Refining an antibody against a Niabella DUF3574 protein

An arginine at the end of a target helix meets an aromatic ring, an acid and another arginine from the starting antibody. The target is a DUF3574 domain-containing protein from Niabella, and the binder is an antibody Fv.

Target: MAVPKQIAAVMMAVALLAGCATTQRTDLYFGRNIPGGGQVTEQQWKAFSDSILTPAFSGGYTETDAQGKWLDPGIGKTITEDTKVVTVIGKRSAKRNKQLNRVTEAYINRFNQQAVLRVDGKVRQWFIMKKAIN

Starting design: VH: QVQLVQSGAEVKKPGSSVKVSCKASGYALEFFSTHWVRQAPGQGLEWMGWIFALEDATQYNEKFKGRVTITADKSTSTAYMELSSLRSEDTAVYYCARLSNLGNYWGQGTTVTVSS VL: DIQMTQSPSSLSASVGDRVTITCKASQNIRSMLAWYQQKPGKAPKSLISSASNLQSGVPSRFSGSGSGTDFTLTISSLQPEDFATYFCQQGYSRRRTFGQGTKVEIK

Predicted starting complex, target first:
């Protein structure tokens, strides 16, 4: 069962258009508490960001220092956790999603995490630059 | 599918070294922690150490301090464990494993027999 | 080190029985516990991660529960292929520790 060349070409063109249709903001919440004790240090974070985040998101990403808070039902107390929030903005694609999954899995595995919170949203982006006169 | 395939059985003399390989397929080895665990005959499982190859991060069980070295080669998707100064008590099956809160996968094991 | 204590050390049961194995951690490990099945001469086979998450390809008769220090593996209807030794493993510390094992014999 050979797929006709016209159908294959249409499928390729449709995939390209679908991949370029939506600009997505993704926020990744990297909690810095390490199960079993200790925290991800700034030095460890820098090593992770340099070795994994920057290569995955070479077009740029933003880090924000934050604190996560929640009620631990087991002890009835508010837990506060230093958190790195990484914001990546780009066109939605299978390649981008694979990179997002890879970096979150790497963090979980490197620092023995249970999970990394990922939040996606549709956005518009553009760079505000000095306009050319004429 | 995730798969870990280890090198074959070895018979070693006391005082020598053994190096066991663990080839990973179905995933990018450097983004996961690879652990080494051994099991002596009729005994439980004993953790030896782990590596996170992308950062060359390692940790070893203090019991084996100075005798175990864990390495990885990203280009061949292969982790290695070398145990030196072998003793008869080191006779065991040695496993590599991808251990994570995202799931756990084990190699088939490598039998190492240390006898004179 | 985090000590993992399994109960019972062994048990005998018939095909169709409900089997319960417990694992107790020496400190709070949240839900960071895995269960393995091991048959003689074979590598451990992953059954459950994160206390209750069934690994792909594992029959639904296996289930896990618990958090904190007390954990349970349940086989709802024991099958002939389920005779094996079962181990728990804590994943809270990167230095993993294991229970001593529970041997399940089918009669």
């Amino acid at each position: 069962m050979a797929v006709p060349k016209q159908i294959a070409a249409v499928m390729m063109a449709v995939a390209l258009l679908a991949g370029c249709a939506t600009t997505q903001r993704t926020d990744l919440y990297f909690g810095r508490n390490i199960p079993g004790g200790g925290q991800v240090t700034e030095q460890q974070w820098k090593a992770f960001s340099d070795s994994i985040l920057t290569p995955a998101f070479s077009g740029g990403y933003t880090e924000t220092d934050a604190q996560g808070k929640w009620l631990d039902p087991g002890i009835g107390k508010t837990i506060t956790e230093d958190t790195k929030v990484v914001t990546v903005i780009g066109k939605r694609s299978a390649k981008r999603n694979k990179q997002l999954n890879r970096v979150t899995e790497a963090y979980i595995n490197r620092f023995n995490q249970q999970a990394v919170l990922r939040v996606d949203g549709k956005v518009r982006q553009w760079f505000i630059m000095k306009k050319a006169i004429n | 599918q995730v798969q870990l395939v280890q090198s074959g059985a070895e018979v070693k003399k006391p005082g020598s070294s053994v190096k066991v390989s663990c080839k990973a397929s179905g995933y990018a080895l450097e983004f996961f922690s690879t652990h080494w665990v051994r099991q002596a005959p009729g005994q439980g499982l004993e953790w030896m150490g782990w590596i996170f190859a992308l950062e060359d991060a390692t940790q070893y069980n203090e019991k084996f301090k100075g005798r175990v070295t864990i390495t990885a080669d990203k280009s061949t998707s292969t982790a290695y464990m070398e145990l030196s100064s072998l003793r008869s008590e080191d006779t065991a099956v040695y496993y590599c494993a991808r251990l994570s809160n995202l799931g756990n996968y084990w190699g088939q094991g490598t039998t190492v027999t240390v006898s004179s | 080190d985090i000590q993992m204590t399994q109960s019972p050390s062994s048990l005998s049961a018939s095909v169709g029985d409900r089997v319960t194995i417990t694992c107790k951690a020496s400190q709070n490990i949240r839900s960071m516990l895995a269960w393995y099945q091991q048959k003689p001469g074979k590598a451990p086979k992953s059954l459950i991660s994160s206390a209750s998450n069934l690994q792909s390809g594992v029959p639904s008769r296996f289930s896990g529960s618990g958090s904190g220090t007390d954990f349970t593996l349940t086989i709802s209807s024991l099958q002939p292929e389920d005779f094996a030794t079962y181990f728990c493993q804590q994943g809270y510390s990167r230095r993993r520790t294991f229970g001593q094992g529970t041997k399940v014999e089918i009669k």

All structures and binding outcomes here are computed, not measured. Residues are numbered sequentially along each chain, not by an antibody convention. Each trial alters the template, meaning the best design so far.

Trial 1 makes heavy-chain N101D and L102P with light-chain R30T and Y92K. Heavy-chain Asn101 grazes target Gln113 and Gln114, and heavy-chain Leu102 rests on target Glu105 and Ile108. Light-chain Arg30 meets target Gln114, while light-chain Tyr92 covers target Pro35 and Gly36. Do these replacements make the antibody a less effective binder?

Prediction: Yes, far less effective. No reliable bound arrangement emerges. Proline may distort the third heavy-chain loop, though no replacement is tested alone.

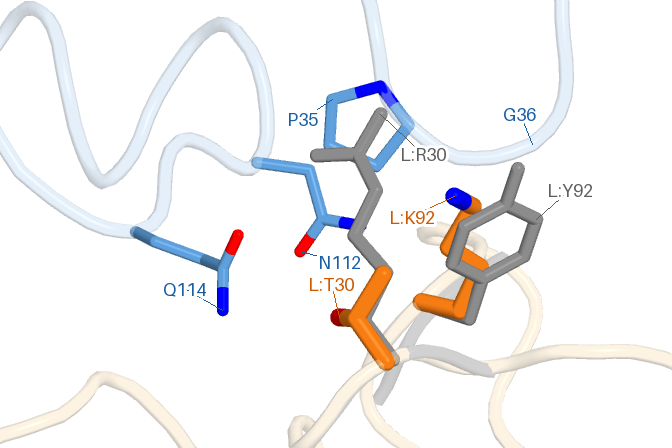
Light-chain Y92K and R30T are overlaid on the template's pose near target Pro35, Gly36 and Gln114, with old side chains gray, new ones orange and target residues blue. Only one of the repeated predictions is pictured each time, with dashes for its possible hydrogen bonds; the text goes by what most predictions agree on, which may be fewer bonds.

Trial 2 makes light-chain R94H and R96L. Light-chain Arg94 hydrogen-bonds to the backbone of target Arg110, despite their like charges, and light-chain Arg96 hydrogen-bonds to target Asn112. Is binding lost?

Prediction: Yes, it declines sharply. The antibody's placement becomes uncertain. Histidine may not reach the target backbone, and leucine may suit these polar surroundings poorly.

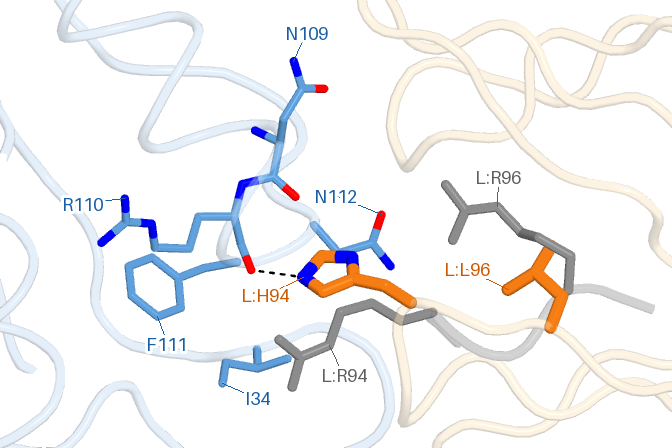
Light-chain R94H and R96L appear beside target Asn109, Arg110 and Asn112.

Trial 3 makes heavy-chain E55Q with light-chain M32T and S93H. Heavy-chain Glu55 forms a salt bridge with target Arg110. Light-chain Met32 lies against target Pro35 and Gln114, and light-chain Ser93 brushes target Asn112. Does the association become less stable?

Prediction: Yes, much less stable. No convincing complex forms. Neutralizing the acid and shortening the methionine are both plausible causes.

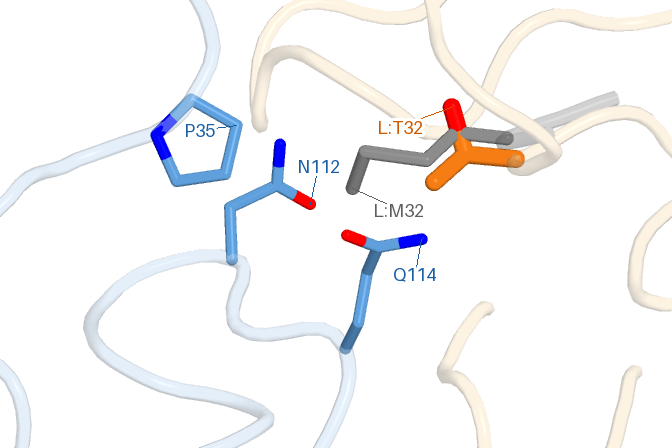
Light-chain M32T is overlaid on the template's pose near target Pro35, Asn112 and Gln114.

Trial 4 makes heavy-chain A57T and N101A with light-chain R30M and R94Q. Heavy-chain Ala57 has no steady contact. Heavy-chain Asn101 and light-chain Arg30 border target Gln114, and light-chain Arg94 bonds to the backbone of target Arg110. Is binding up, down or flat?

Prediction: Up, and this becomes the template. Heavy-chain Ala101 settles against target Gln114, heavy-chain Thr57 grazes target Arg110, and light-chain Met30 meets target Pro35. Light-chain Gln94 keeps the hydrogen bond without the positive charge. Better packing and less repulsion may contribute, but their shares cannot be separated.

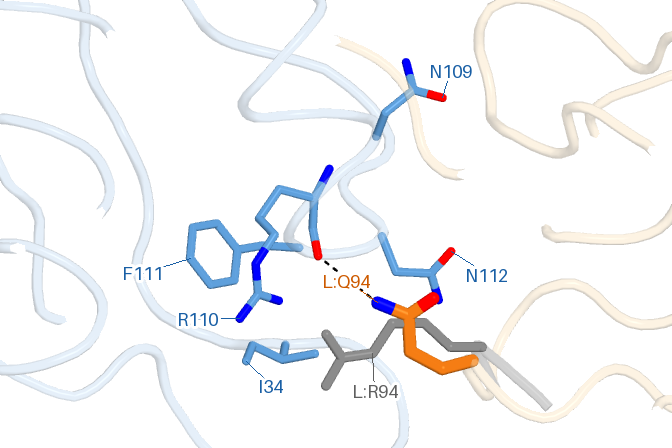
Light-chain R94Q appears beside target Arg110 and Asn112.

Trial 5 makes heavy-chain E55D with light-chain M30R, N53T and Q94R. Heavy-chain Glu55 and light-chain Gln94 hold target Arg110, light-chain Met30 touches target Pro35, and light-chain Asn53 has no regular partner. Where does this variant stand?

Prediction: About level with the template, which stays. Heavy-chain Asp55 keeps the salt bridge, and light-chain Arg94 brings back the like charge. New hydrogen bonds, from light-chain Arg30 to target Gln114 and heavy-chain Thr57 to target Arg110, may offset any repulsion.

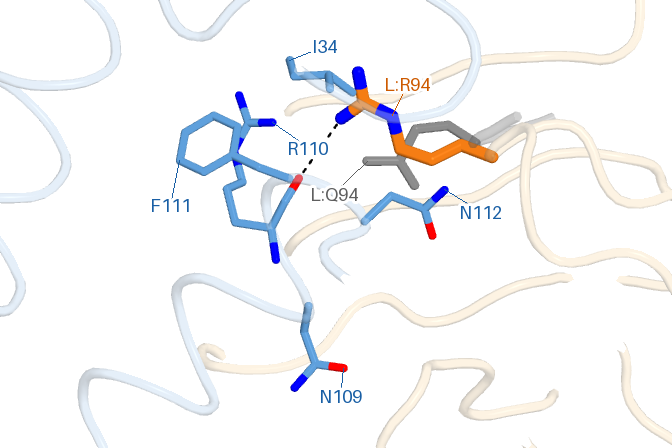
Light-chain Q94R appears beside target Arg110 and Asn112.

Trial 6 makes heavy-chain T57K and S100D with light-chain G91L. Heavy-chain Thr57 skims target Arg110, heavy-chain Ser100 hydrogen-bonds to target Asn109, and the backbone of light-chain Gly91 bonds to target Asn112. If the template acquires these replacements, which way does binding move?

Prediction: Downward, most likely. Heavy-chain Asp100 and light-chain Leu91 preserve those bonds, but heavy-chain Lys57 finds no partner and light-chain Gln94 lets go of target Arg110 and Asn112. The added bulk may disturb the third light-chain loop.

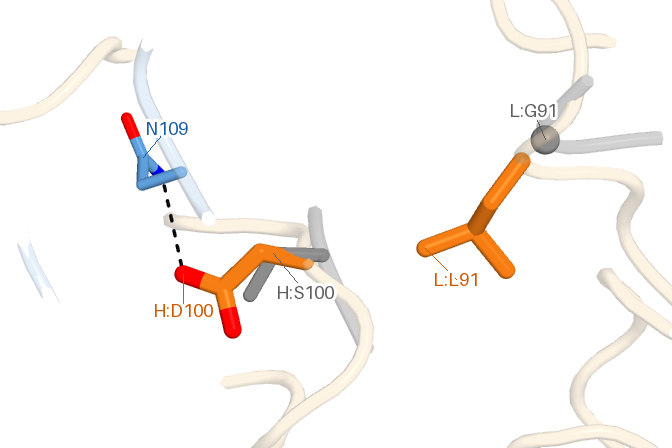
Heavy-chain S100D and light-chain G91L appear with target Asn109.

Trial 7 makes light-chain M30R, Y92Q and Q94M. Light-chain Met30 and Tyr92 rest on target Pro35, and light-chain Gln94 bonds to the backbone of target Arg110. Is the resulting binder less effective?

Prediction: Yes, less effective. The proline contacts persist, and light-chain Gln92 adds a backbone bond to target Gly36. Light-chain Met94, however, cannot donate glutamine's hydrogen bond, a loss that may outweigh the gain.

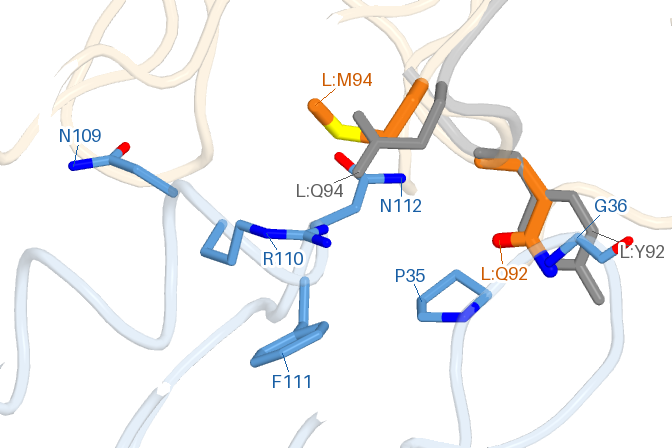
Light-chain Y92Q and Q94M appear with target Pro35, Gly36, Arg110 and Asn112.

Trial 8 makes heavy-chain F52V and light-chain G91D. Heavy-chain Phe52 leans on target Arg110, and light-chain Gly91 bonds through its backbone to target Asn112. Is binding lost with this pair?

Prediction: Yes, it declines steeply. These contacts survive, but heavy-chain Ser100 loses its hydrogen bond to target Asn109. The contacts hardly explain so large a drop. Valine may cover the arginine poorly, or aspartate may be costly to bury.

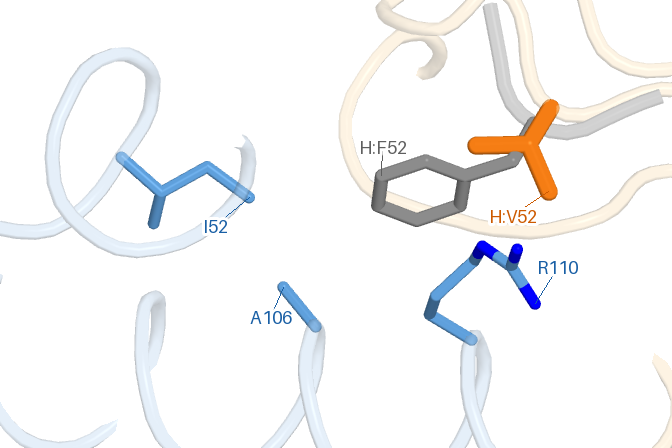
Heavy-chain F52V appears with target Ile52, Ala106 and Arg110.

Trial 9 makes heavy-chain W50Y, L54K, E55Q and L99A. Heavy-chain Trp50 and Glu55 contact target Arg110, heavy-chain Leu54 covers target Ser51 and Ile52, and heavy-chain Leu99 brushes target Asn109. Do these replacements destabilize the association?

Prediction: Yes, greatly. The antibody cannot be placed with confidence. Removing an acid while adding a lysine probably makes this loop a poor match for the target's arginine.

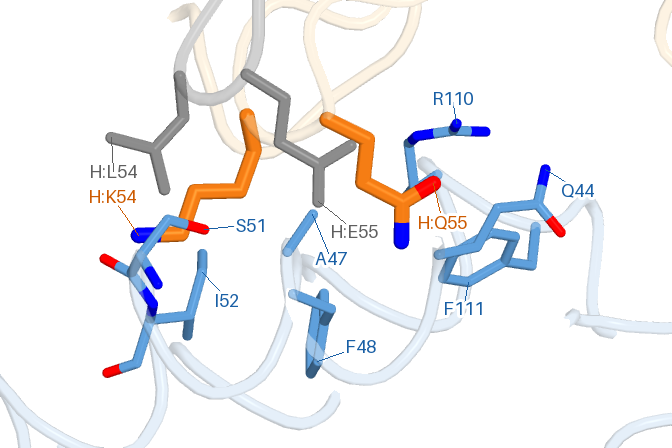
Heavy-chain E55Q and L54K are overlaid on the template's pose near target Ser51, Ile52 and Arg110.

Trial 10 makes heavy-chain A28E and E30Q. Neither Ala28 nor Glu30, in the first heavy-chain loop, steadily touches the target. Up, down or flat: where does binding go?

Prediction: Up, and both replacements join the template. Heavy-chain Glu28 forms a salt bridge with target Arg102, while heavy-chain Gln30 stays free. Elsewhere, heavy-chain Phe52 reaches target Ala106 and light-chain Gln94 bonds to the backbone of target Asn109. The new charge pair is a likely contributor, though it is not tested alone.

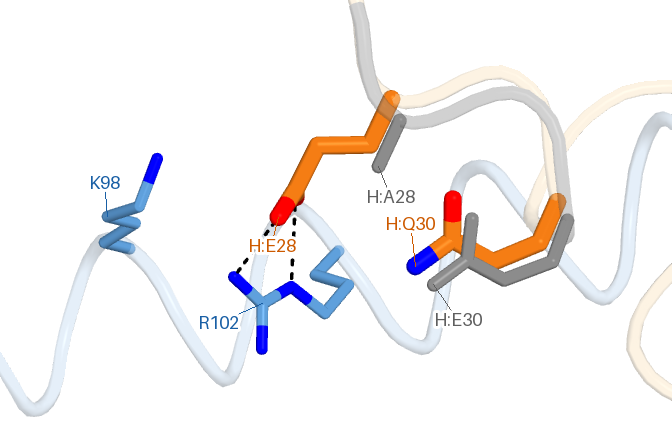
Heavy-chain A28E and E30Q appear with target Lys98 and Arg102.

Trial 11 makes heavy-chain S33L and G103A with light-chain R96K. Heavy-chain Ser33 hydrogen-bonds with target Asn109, light-chain Arg96 does so with target Asn112, and heavy-chain Gly103 has no lasting contact. How does this variant compare with the template?

Prediction: Ahead, so it becomes the template. Heavy-chain Leu33 keeps a backbone bond to target Asn109 and presses against target Arg110, which heavy-chain Trp50 releases. Heavy-chain Leu99 gains a backbone bond to target Asn109. Light-chain Lys96 only grazes target Asn112, and heavy-chain Ala103 stays clear. Closer packing along the helix may repay the lost side-chain bonds.

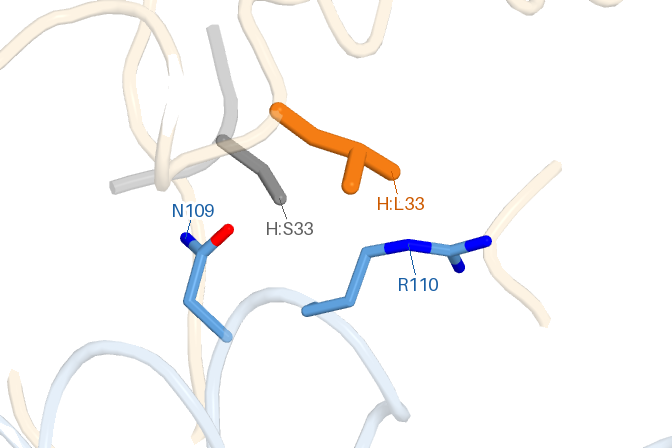
Heavy-chain S33L appears beside target Asn109 and Arg110.

Trial 12 makes heavy-chain F32T and A101L with light-chain M32N and Q94T. Heavy-chain Phe32 spans target Glu105, Ala106 and Asn109. Heavy-chain Ala101 and light-chain Met32 meet target Gln114, and light-chain Gln94 bonds to the backbone of target Asn109. Which way would binding move?

Prediction: Far downward, most likely. The antibody shifts. Heavy-chain Thr32 retains only target Asn109, packing on target Gln114 loosens, and light-chain Thr94 lacks the hydrogen bond. The shorter side chains probably cover too little surface.

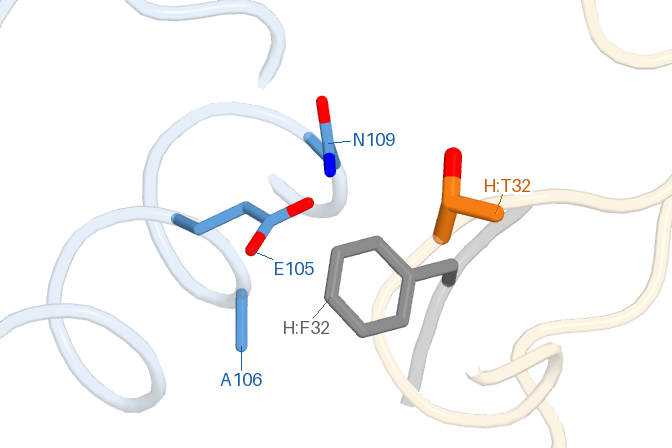
Heavy-chain F32T appears with target Glu105, Ala106 and Asn109.

Trial 13 makes heavy-chain E55W and light-chain Q94Y. Heavy-chain Glu55 pairs with target Arg110, while light-chain Gln94 engages target Asn109 and Asn112. Do the aromatic replacements render the binder less effective?

Prediction: Yes, by a wide margin. No dependable binding position is found. Tryptophan cannot form the salt bridge, and either ring may crowd the site.

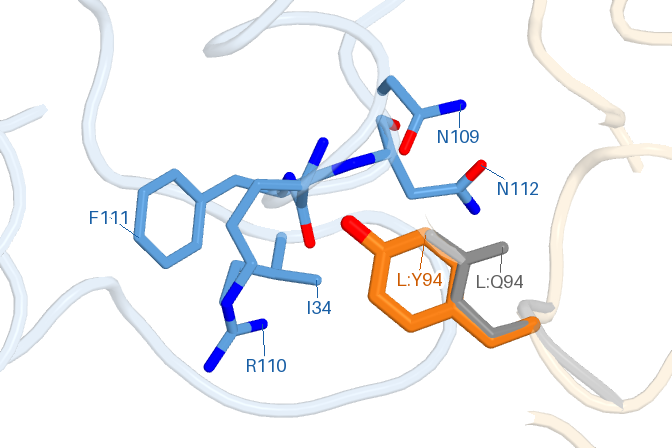
Light-chain Q94Y is overlaid on the template's pose near target Asn109, Arg110 and Asn112.

Trial 14 makes heavy-chain L33K, E55D, L99I and S100D. Heavy-chain Leu33 and Glu55 contact target Arg110, and heavy-chain Leu33, Leu99 and Ser100 engage target Asn109. Is binding lost here?

Prediction: Yes, it declines greatly. The antibody shifts, and although the salt bridge survives, heavy-chain Ile99 and Asp100 largely withdraw from target Asn109. Heavy-chain Lys33 bonds to the target backbone but sets a positive charge beside target Arg110, which plausibly repels it.

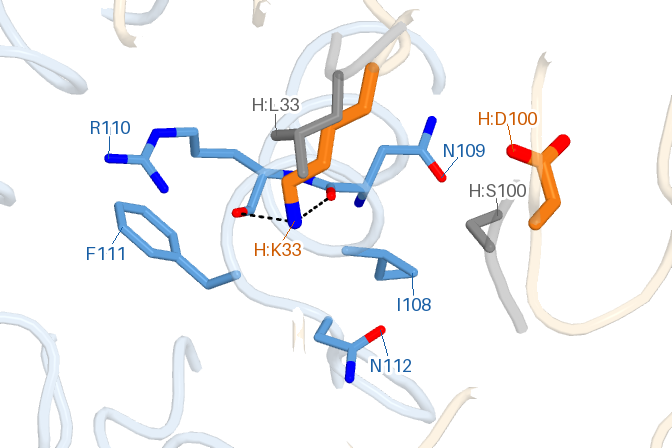
Heavy-chain L33K and S100D appear with target Asn109 and Arg110.

The best design overall comes from trial 11 and also carries the replacements of trials 4 and 10. It is predicted to bind far better than the start, with a confidently modelled interface.

Final design: VH: QVQLVQSGAEVKKPGSSVKVSCKASGYELQFFLTHWVRQAPGQGLEWMGWIFALEDTTQYNEKFKGRVTITADKSTSTAYMELSSLRSEDTAVYYCARLSALANYWGQGTTVTVSS VL: DIQMTQSPSSLSASVGDRVTITCKASQNIMSMLAWYQQKPGKAPKSLISSASNLQSGVPSRFSGSGSGTDFTLTISSLQPEDFATYFCQQGYSQRKTFGQGTKVEIK

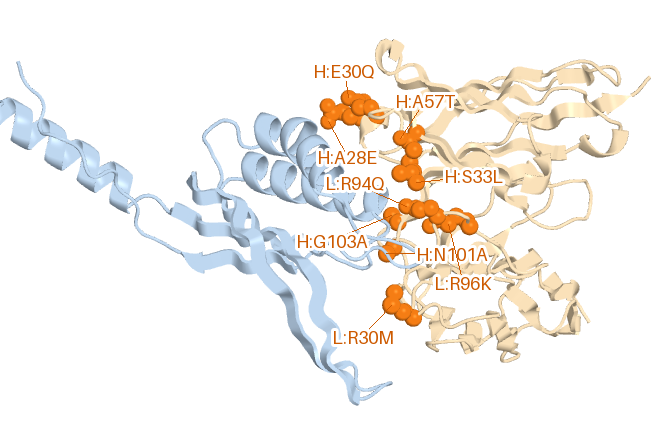
The final complex shows the target in pale blue and the antibody in pale orange, with side chains that differ from the start as orange spheres.

The predictions favor a binder centered on target Asn109, Arg110 and Asn112. Around the arginine, they favor an acid at heavy-chain 55 and nonpolar packing from heavy-chain Leu33 and Phe52. Along the helix, heavy-chain Phe32 and Leu102 supply broad cover, and heavy-chain Glu28 pairs with target Arg102. Light-chain 94 suits a long hydrogen-bond donor such as glutamine, while light-chain Met32 and Tyr92 and a small heavy-chain Ala101 cover the target loops around Pro35 and Gln114.

Because the replacements come in groups, the cautions are inferences. The predictions disfavor removing the acid at heavy-chain 55, placing lysine at heavy-chain 33 or 54, shrinking the rings at heavy-chain 32 or 52, putting aspartate at heavy-chain 100, and enlarging light-chain Gly91.